# Fitting a helical minibinder to an FHA domain-containing protein

A phenylalanine on a β-strand is the landmark of this site, an aromatic ring among valines, alanines and prolines, with arginines nearby. It belongs to the target, an FHA domain-containing protein from Microbacteriaceae, shown here as what may be a single domain. The binder is a helical miniprotein of 90 residues.

Target sequence: MPKQPTRRPRGSSVGAPVSASASPAGAPGRASAPAPNAVAEPTPVRVGVRGRESVLLDAPIIVGRRPAGTTRHGREPLLVTVPSPEQVVSASHVRIERQGNVVVVTDLRSKNGTSITVPGSRPRRLRPGESFAVPGAATVEIGDGTIIEITP

Starting design: QEEEEELEEILAELLKNWKIMFESMKYYAEEGNLEQFMENMGKYMEYVRKQLEEYRKAGSESEEFKKLFEEILELIDKMLAFYEEYKKSQ

All structures and rankings here come from computation, with no affinity measured. At the start, binder helix 1 lies against the target strand carrying Phe132, while helix 2 meets target Val102, Pro135 and the loop around Pro36. Each step mutates the current lead, the best design so far, and is judged against it.

## Step 1: I10E, L11F

Binder Ile10 and Leu11 sit early in helix 1, and neither has a lasting contact with the target. The double mutant ranks better and becomes the current lead. The binder shifts, bringing Glu10 against target Pro36 and Phe11 against Pro34. Binder Leu14 also reaches Pro36, and Tyr44 gains a contact with target Val39 and a hydrogen bond to Gln99. Engaging the proline-rich loop probably helps, since aromatic rings pair well with proline, but the two mutations cannot be credited separately.

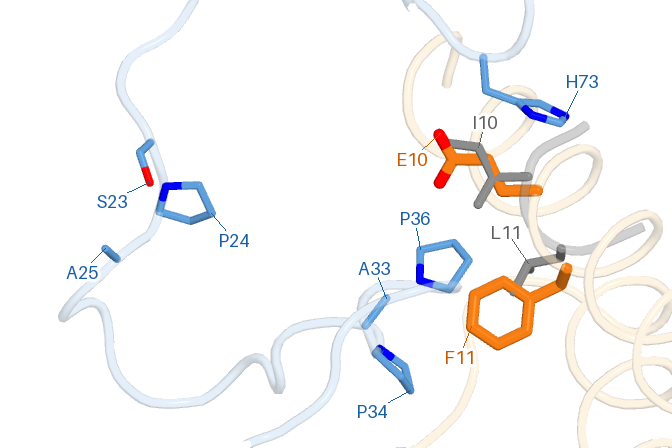
I10E and L11F near target Pro34, Pro36 and His73, with old side chains gray, new ones orange and target residues blue. Each close-up shows one of several predicted models, with close polar atoms joined by dashes; some don't hold up in repeat predictions, and the text doesn't count them.

## Step 2: F11L, E31P, E61P

Binder Phe11 rests on target Pro34. Glu31, late in helix 1, touches target Ser121 and holds Arg122 by a salt bridge and a backbone hydrogen bond, while loop residue Glu61 has no regular partner. The predicted effect is strongly negative. None of the new residues keeps hold of the target, and the binder shifts, drawing its Phe37 off target Ala133 and Val134. Losing the ring and the salt bridge could both hurt, and proline may also distort the helix end.

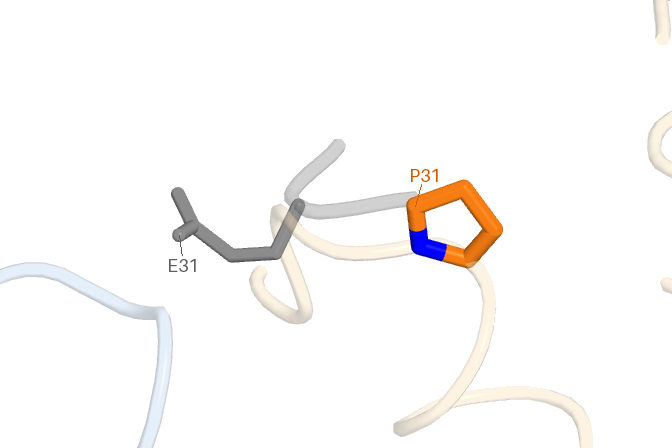
E31P, with the old binder laid onto the new pose and no target residue near enough to draw.

## Step 3: Y28R

Binder Tyr28, in helix 1, lies against target Val118 and Phe132 and hydrogen bonds to the backbone of Ala133. With arginine here the design ranks far worse. The model can no longer place the binder reliably. As a lone mutation this is informative: a flexible, charged side chain seems a poor substitute for a ring that covers a nonpolar patch and delivers a hydroxyl to the strand.

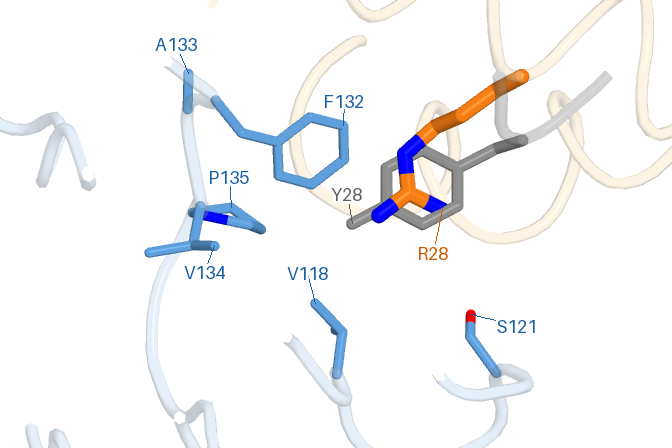
Y28R with target Val118, Phe132, Ala133 and Pro135.

## Step 4: N17K

In the middle of helix 1, binder Asn17 touches and hydrogen bonds to target Gln99. The predicted effect is positive, and Lys17 joins the current lead. Lysine stays against Gln99 and forms a salt bridge with target Glu97, so its reach and charge are the likely benefit. Elsewhere, binder Glu9 gains a hydrogen bond to target His73, and Gln36 gains one to the backbone of target Pro119.

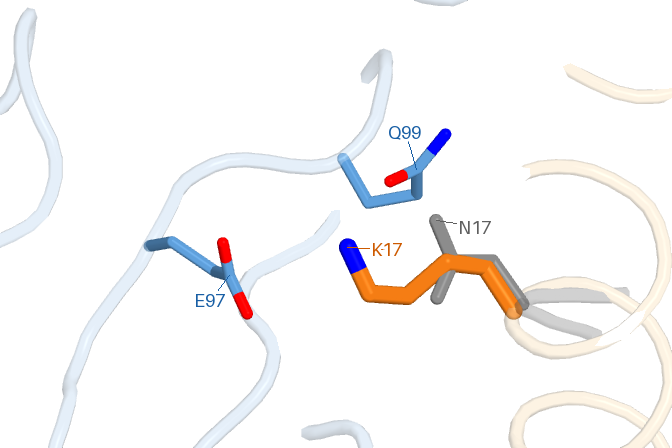
N17K beside target Glu97 and Gln99.

## Step 5: Y27F

Binder Tyr27, in helix 1, leans on target Arg124 and Phe132 and hydrogen bonds to the backbone of Arg122. The ranking is essentially unchanged, so tyrosine stays. Phe27 lacks the hydrogen bond but keeps both ring contacts and also lies against target Ser121 and Arg122. The hydroxyl appears dispensable.

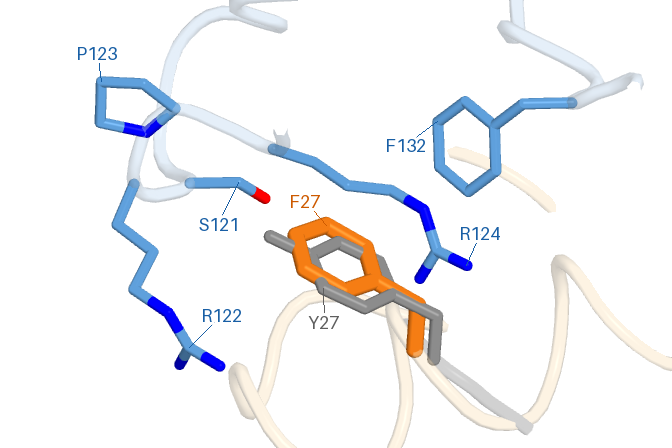
Y27F among target Ser121, Arg122, Arg124 and Phe132.

## Step 6: Y44M, Y55R

Both tyrosines belong to binder helix 2. Tyr44 fits against target Val39, Gln99 and Gly100, hydrogen bonding to Gln99 and the Pro36 backbone, while Tyr55 covers target Ser32, Ala33 and Pro34. This variant ranks worse. Met44 keeps Val39 and Gly100 without the hydrogen bonds, and Arg55 retains only Ala33. Tyr44 seems to tie two parts of the target together as methionine cannot, though the thinner coverage at position 55 may matter as much.

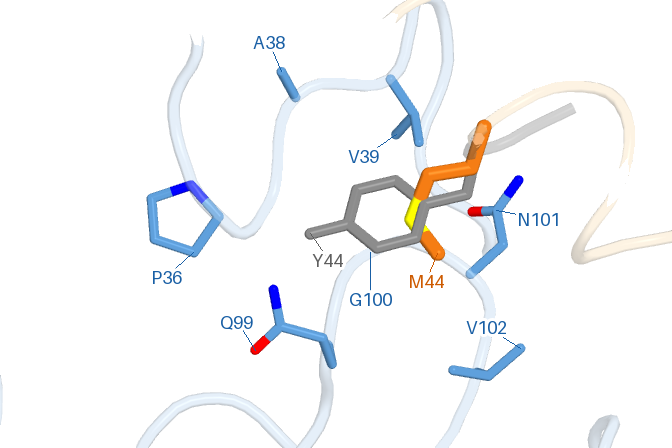
Y44M with target Pro36, Val39, Gln99 and Gly100.

## Step 7: E6S, E9Q, K43R

In binder helix 1, Glu6 and Glu9 hydrogen bond to target His73, and Glu9 also pairs with Arg72. Lys43, in helix 2, only grazes target Asn101. Together the mutations have a strongly negative predicted effect. Gln9 keeps the hydrogen bond but loses the salt bridge, Ser6 hardly reaches His73, and Arg43 finds no stable partner. Binder Tyr28 also loses target Val118. Removing negative charge beside an arginine is a plausible cause, though no single mutation is isolated.

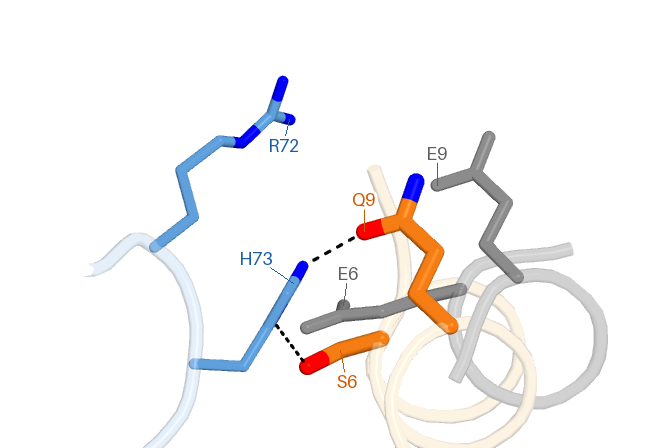
E9Q and E6S next to target Arg72 and His73.

## Step 8: S24F, Y47L, Y55W

Binder Ser24, in helix 1, nestles against target Phe132 and Ala133 and hydrogen bonds to the Ala133 backbone. On helix 2, Tyr47 covers target Ala38 through Ala40, and Tyr55 covers Ser32 through Pro34. The design ranks far worse. No dependable placement emerges, so there are no new contacts to read. My suspicion falls on crowding where a small serine met the strand, but either tyrosine replacement could contribute.

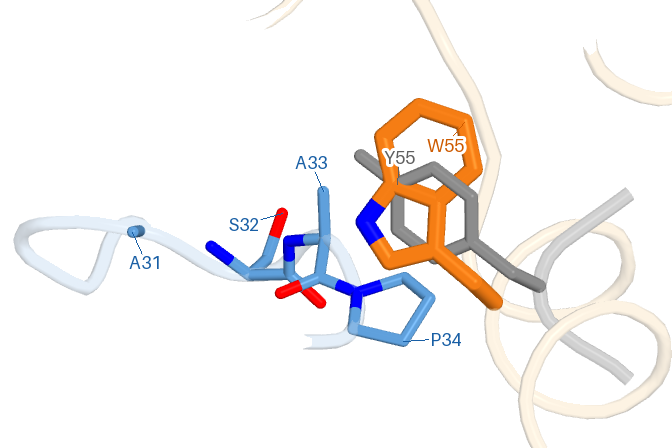
Y55W alongside target Ala31, Ser32, Ala33 and Pro34.

## Step 9: I20R, F37E, Y55H

Binder Ile20, in helix 1, touches target Ser131 and Phe132. From helix 2, Phe37 occupies the patch formed by target Val102, Ala133, Val134 and Pro135, and Tyr55 lies along Ser32 through Pro34. The predicted effect is large and negative, and the binder's position becomes uncertain. Burying a glutamate in that nonpolar patch should be costly, although the other mutations may share the blame.

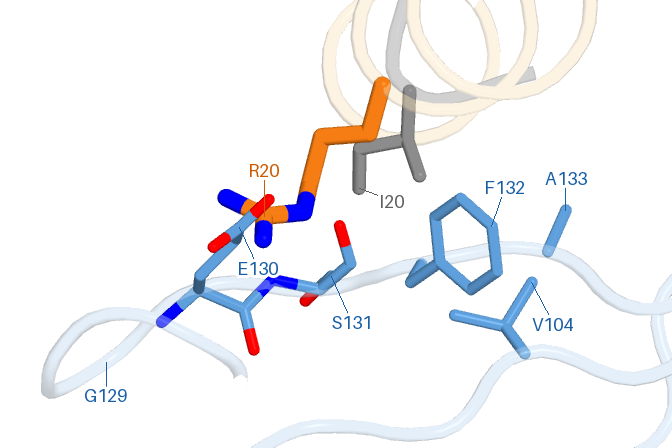
I20R near target Val104, Ser131 and Phe132, with the variant laid onto the earlier design's pose.

## Step 10: S24I, Y27D, A58V

Binder Ser24 bonds to the backbone of target Ala133, Tyr27 rests on target Arg124 and Phe132, and Ala58 in helix 2 has no persistent contact. This combination ranks far worse, and the model settles on no trustworthy complex. Isoleucine adds bulk and removes the hydroxyl at position 24, as phenylalanine did, while aspartate removes the ring at 27. Either could disrupt the fit around Phe132.

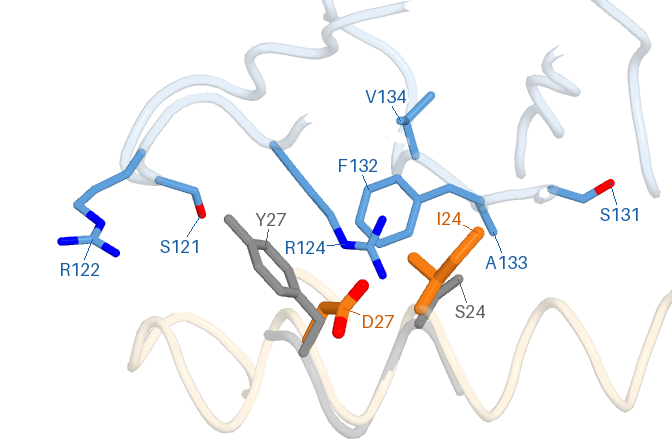
Y27D and S24I near target Arg124, Phe132 and Ala133, with the variant laid onto the earlier design's pose.

## Step 11: Q36F, Q51F

In binder helix 2, Gln36 touches target Pro135 and hydrogen bonds to the Pro119 backbone, while Gln51 meets target Pro34. The predicted effect is negative. Phe36 contacts target Val118 and Pro135 but gives up the hydrogen bond, and Phe51 remains on Pro34. Binder Tyr47 and Tyr55 lose target Ala40 and Ser32, respectively. The added nonpolar surface apparently fails to repay these losses.

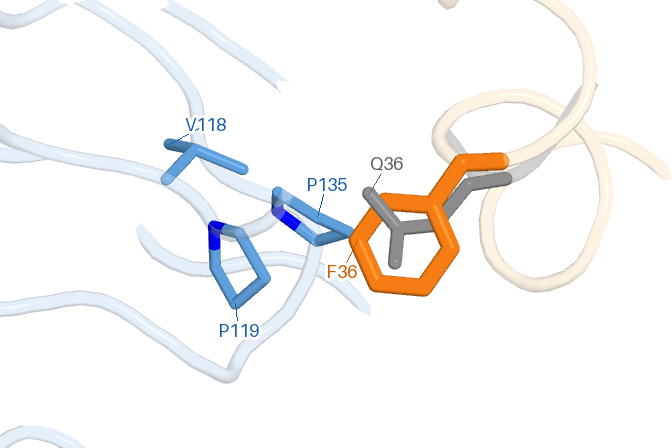
Q36F with target Val118, Pro119 and Pro135.

## Step 12: L14W, F37I, E61D

Binder Leu14, in helix 1, touches target Pro36, Phe37 fills the patch around target Val102 and Val134, and Glu61 brushes target Arg30. The variant ranks better, and all three mutations enter the current lead.

Trp14 spans target Pro34 and Pro36 and hydrogen bonds to the Pro36 backbone. Ile37 keeps the partners that phenylalanine had, and Asp61 only skims target Pro28. Binder Phe11 trades Pro34 for Ala33, which Phe69 of helix 3 now reaches too, while Ile20 leaves target Phe132. Tryptophan, offering both a broad ring and a hydrogen bond donor, is the likeliest contributor, but it is not tested alone.

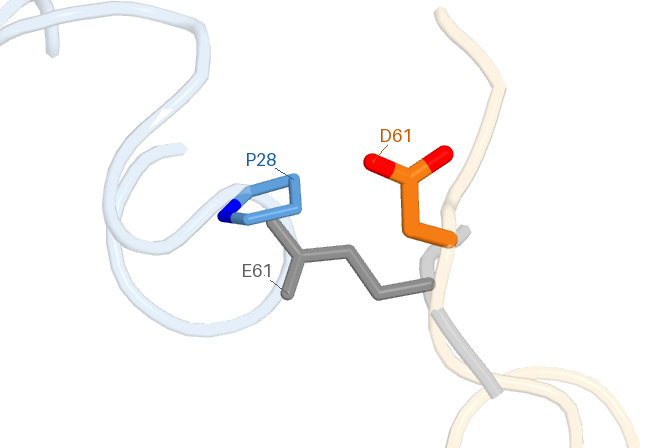
E61D near target Pro28, with the old binder laid onto the new pose.

## Step 13: W14V, N33M, I37F

Binder Trp14 lies across target Pro34 and Pro36, loop residue Asn33 hydrogen bonds to target Ser121, and Ile37 sits in the nonpolar patch. Here the predicted effect is strongly negative. The binder shifts, with Val14 scarcely reaching Pro36 or Gln99. Met33 meets target Gly120 and Ser121 without the hydrogen bond, and Phe37 misses Val102. Since earlier leads carried Phe37, the changes at 14 and 33 are the more natural suspects.

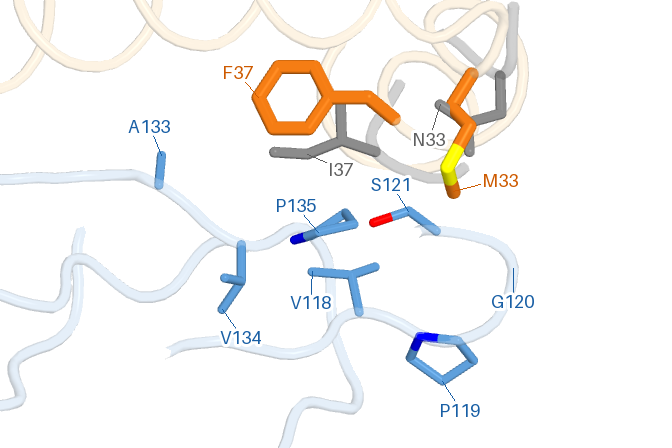
I37F and N33M with target Gly120, Ser121, Ala133, Val134 and Pro135.

## Step 14: K17G, Y27N, F69K

Binder Lys17 pairs with target Glu97, Tyr27 contacts target Arg124 and Phe132, and Phe69 rests on target Ala33 and Pro34. The triple mutant ranks far worse and adopts a different pose. Gly17 has no salt bridge, Asn27 keeps only Arg124, and Lys69 loses regular contact. Several separate footholds weaken at once, which probably explains the drop, and glycine may also loosen helix 1.

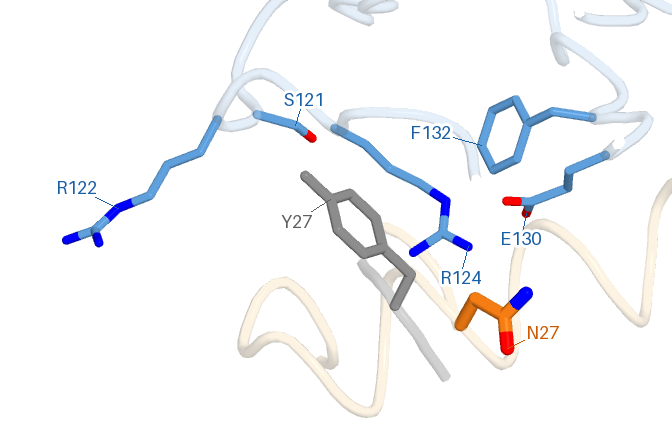
Y27N beside target Arg122, Arg124 and Phe132.

## Step 15: Q51W

Binder Gln51 meets target Pro34 from helix 2. On its own, tryptophan here ranks worse. It still touches Pro34, but binder Phe11 loses target Pro36, Phe69 loses Ala33, and Asn40 loses its hydrogen bond to the backbone of target Asn101. A large ring may crowd a loop that is already well covered, which would also fit the result with Phe51 in step 11.

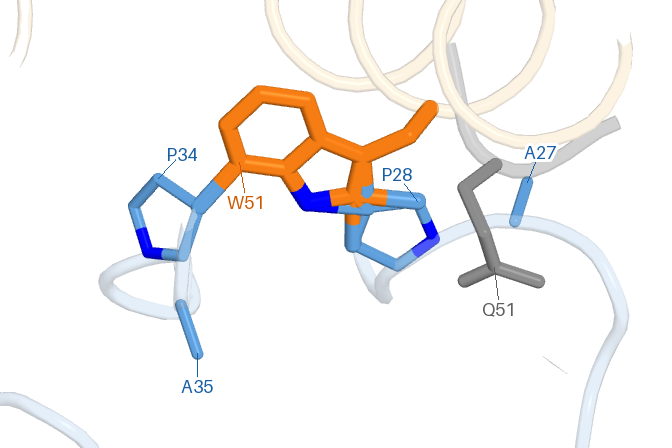
Q51W near target Pro28, Pro34 and Ala35.

## Step 16: E9Y, W14L

Binder Glu9 forms a salt bridge with target Arg72, and Trp14 covers Pro34 and Pro36 of the target loop. The pair has a large negative predicted effect. Tyr9 lies against target His73 without the salt bridge, and Leu14 touches only Pro36, with no hydrogen bond. The binder shifts, and its Ile37 leaves target Val102. The result echoes steps 7 and 13, suggesting that both the acid and the indole matter, without separating them.

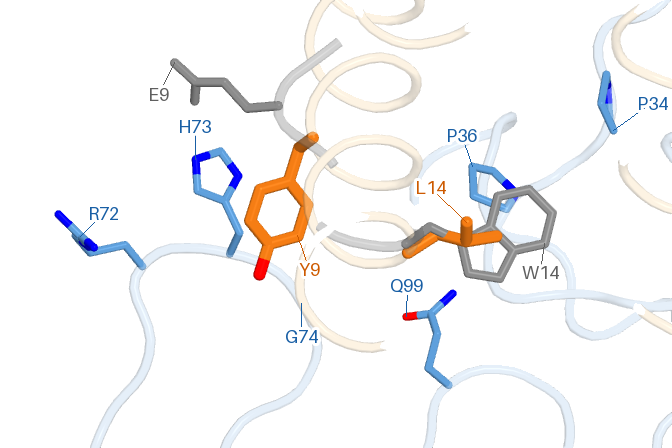
W14L and E9Y with target Pro34, Pro36, Arg72 and His73.

## Step 17: Y27E, Y47M

Binder Tyr27 lies against target Arg124 and Phe132, and Tyr47 covers target Ala38, Val39 and Ala40. The design ranks worse. In a shifted pose, Glu27 still touches Phe132 and gains a salt bridge to Arg124, but it also comes close to target Glu130. Met47 makes only glancing contact with Ala40. Repulsion between the acids may offset the new salt bridge, and the lost loop coverage probably adds to the cost.

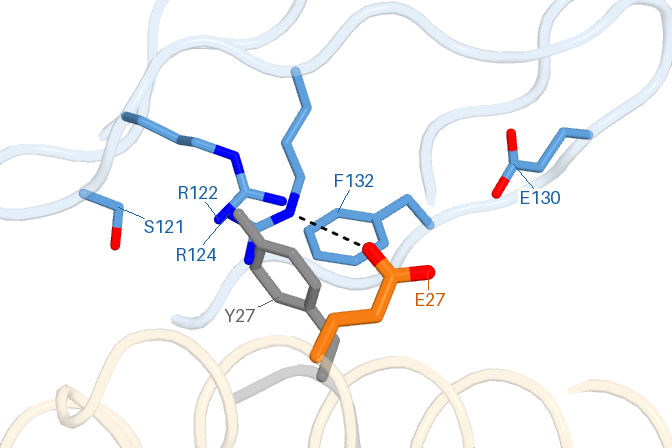
Y27E among target Arg124, Glu130 and Phe132.

## The final design and what this target wants

The best design comes from step 12 and carries I10E, L11F, L14W, N17K, F37I and E61D. It ranks far better than the start, and its interface is predicted with confidence.

Final sequence: QEEEEELEEEFAEWLKKWKIMFESMKYYAEEGNLEQIMENMGKYMEYVRKQLEEYRKAGSDSEEFKKLFEEILELIDKMLAFYEEYKKSQ

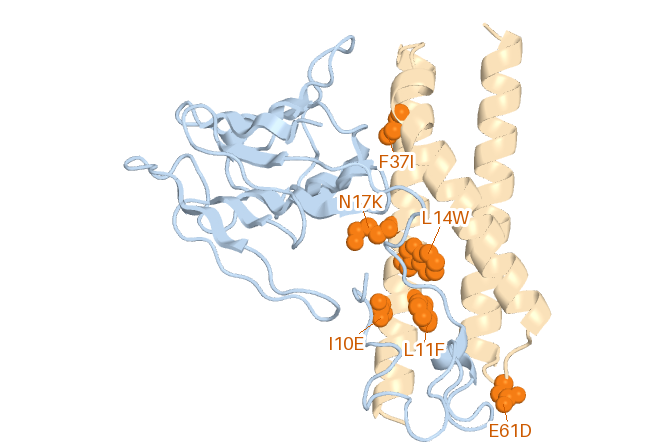
The whole final complex, with the target pale blue, the binder pale orange and side chains that differ from the start as orange spheres.

Around target Phe132, the predictions favor a close, largely nonpolar fit. Binder Tyr28 has the clearest support, and position 27 accepts either tyrosine or phenylalanine. Combined mutations suggest keeping a small hydrogen-bonding residue at 24 and a hydrophobic one, isoleucine or phenylalanine, at 37.

Along the target's proline-rich loop, the favored design presents aromatic residues at 11, 14, 44, 47, 55 and 69, with Trp14 and Tyr44 also bonding to the target backbone. Its charges are complementary: binder Lys17 faces target Glu97, a gain shown in isolation, while binder Glu9 and Glu31 face target Arg72 and Arg122. Binder Asn33 and Gln36 add hydrogen bonds to the target loop from Pro119 to Ser121.

The predictions disfavor arginine at 28 and a large ring at 51. With less certainty, because the mutations came in groups, they also argue against charge at 20 or 37, bulk at 24, proline at 31, a smaller side chain at 14, and trading the ring at 27 for an acid or amide.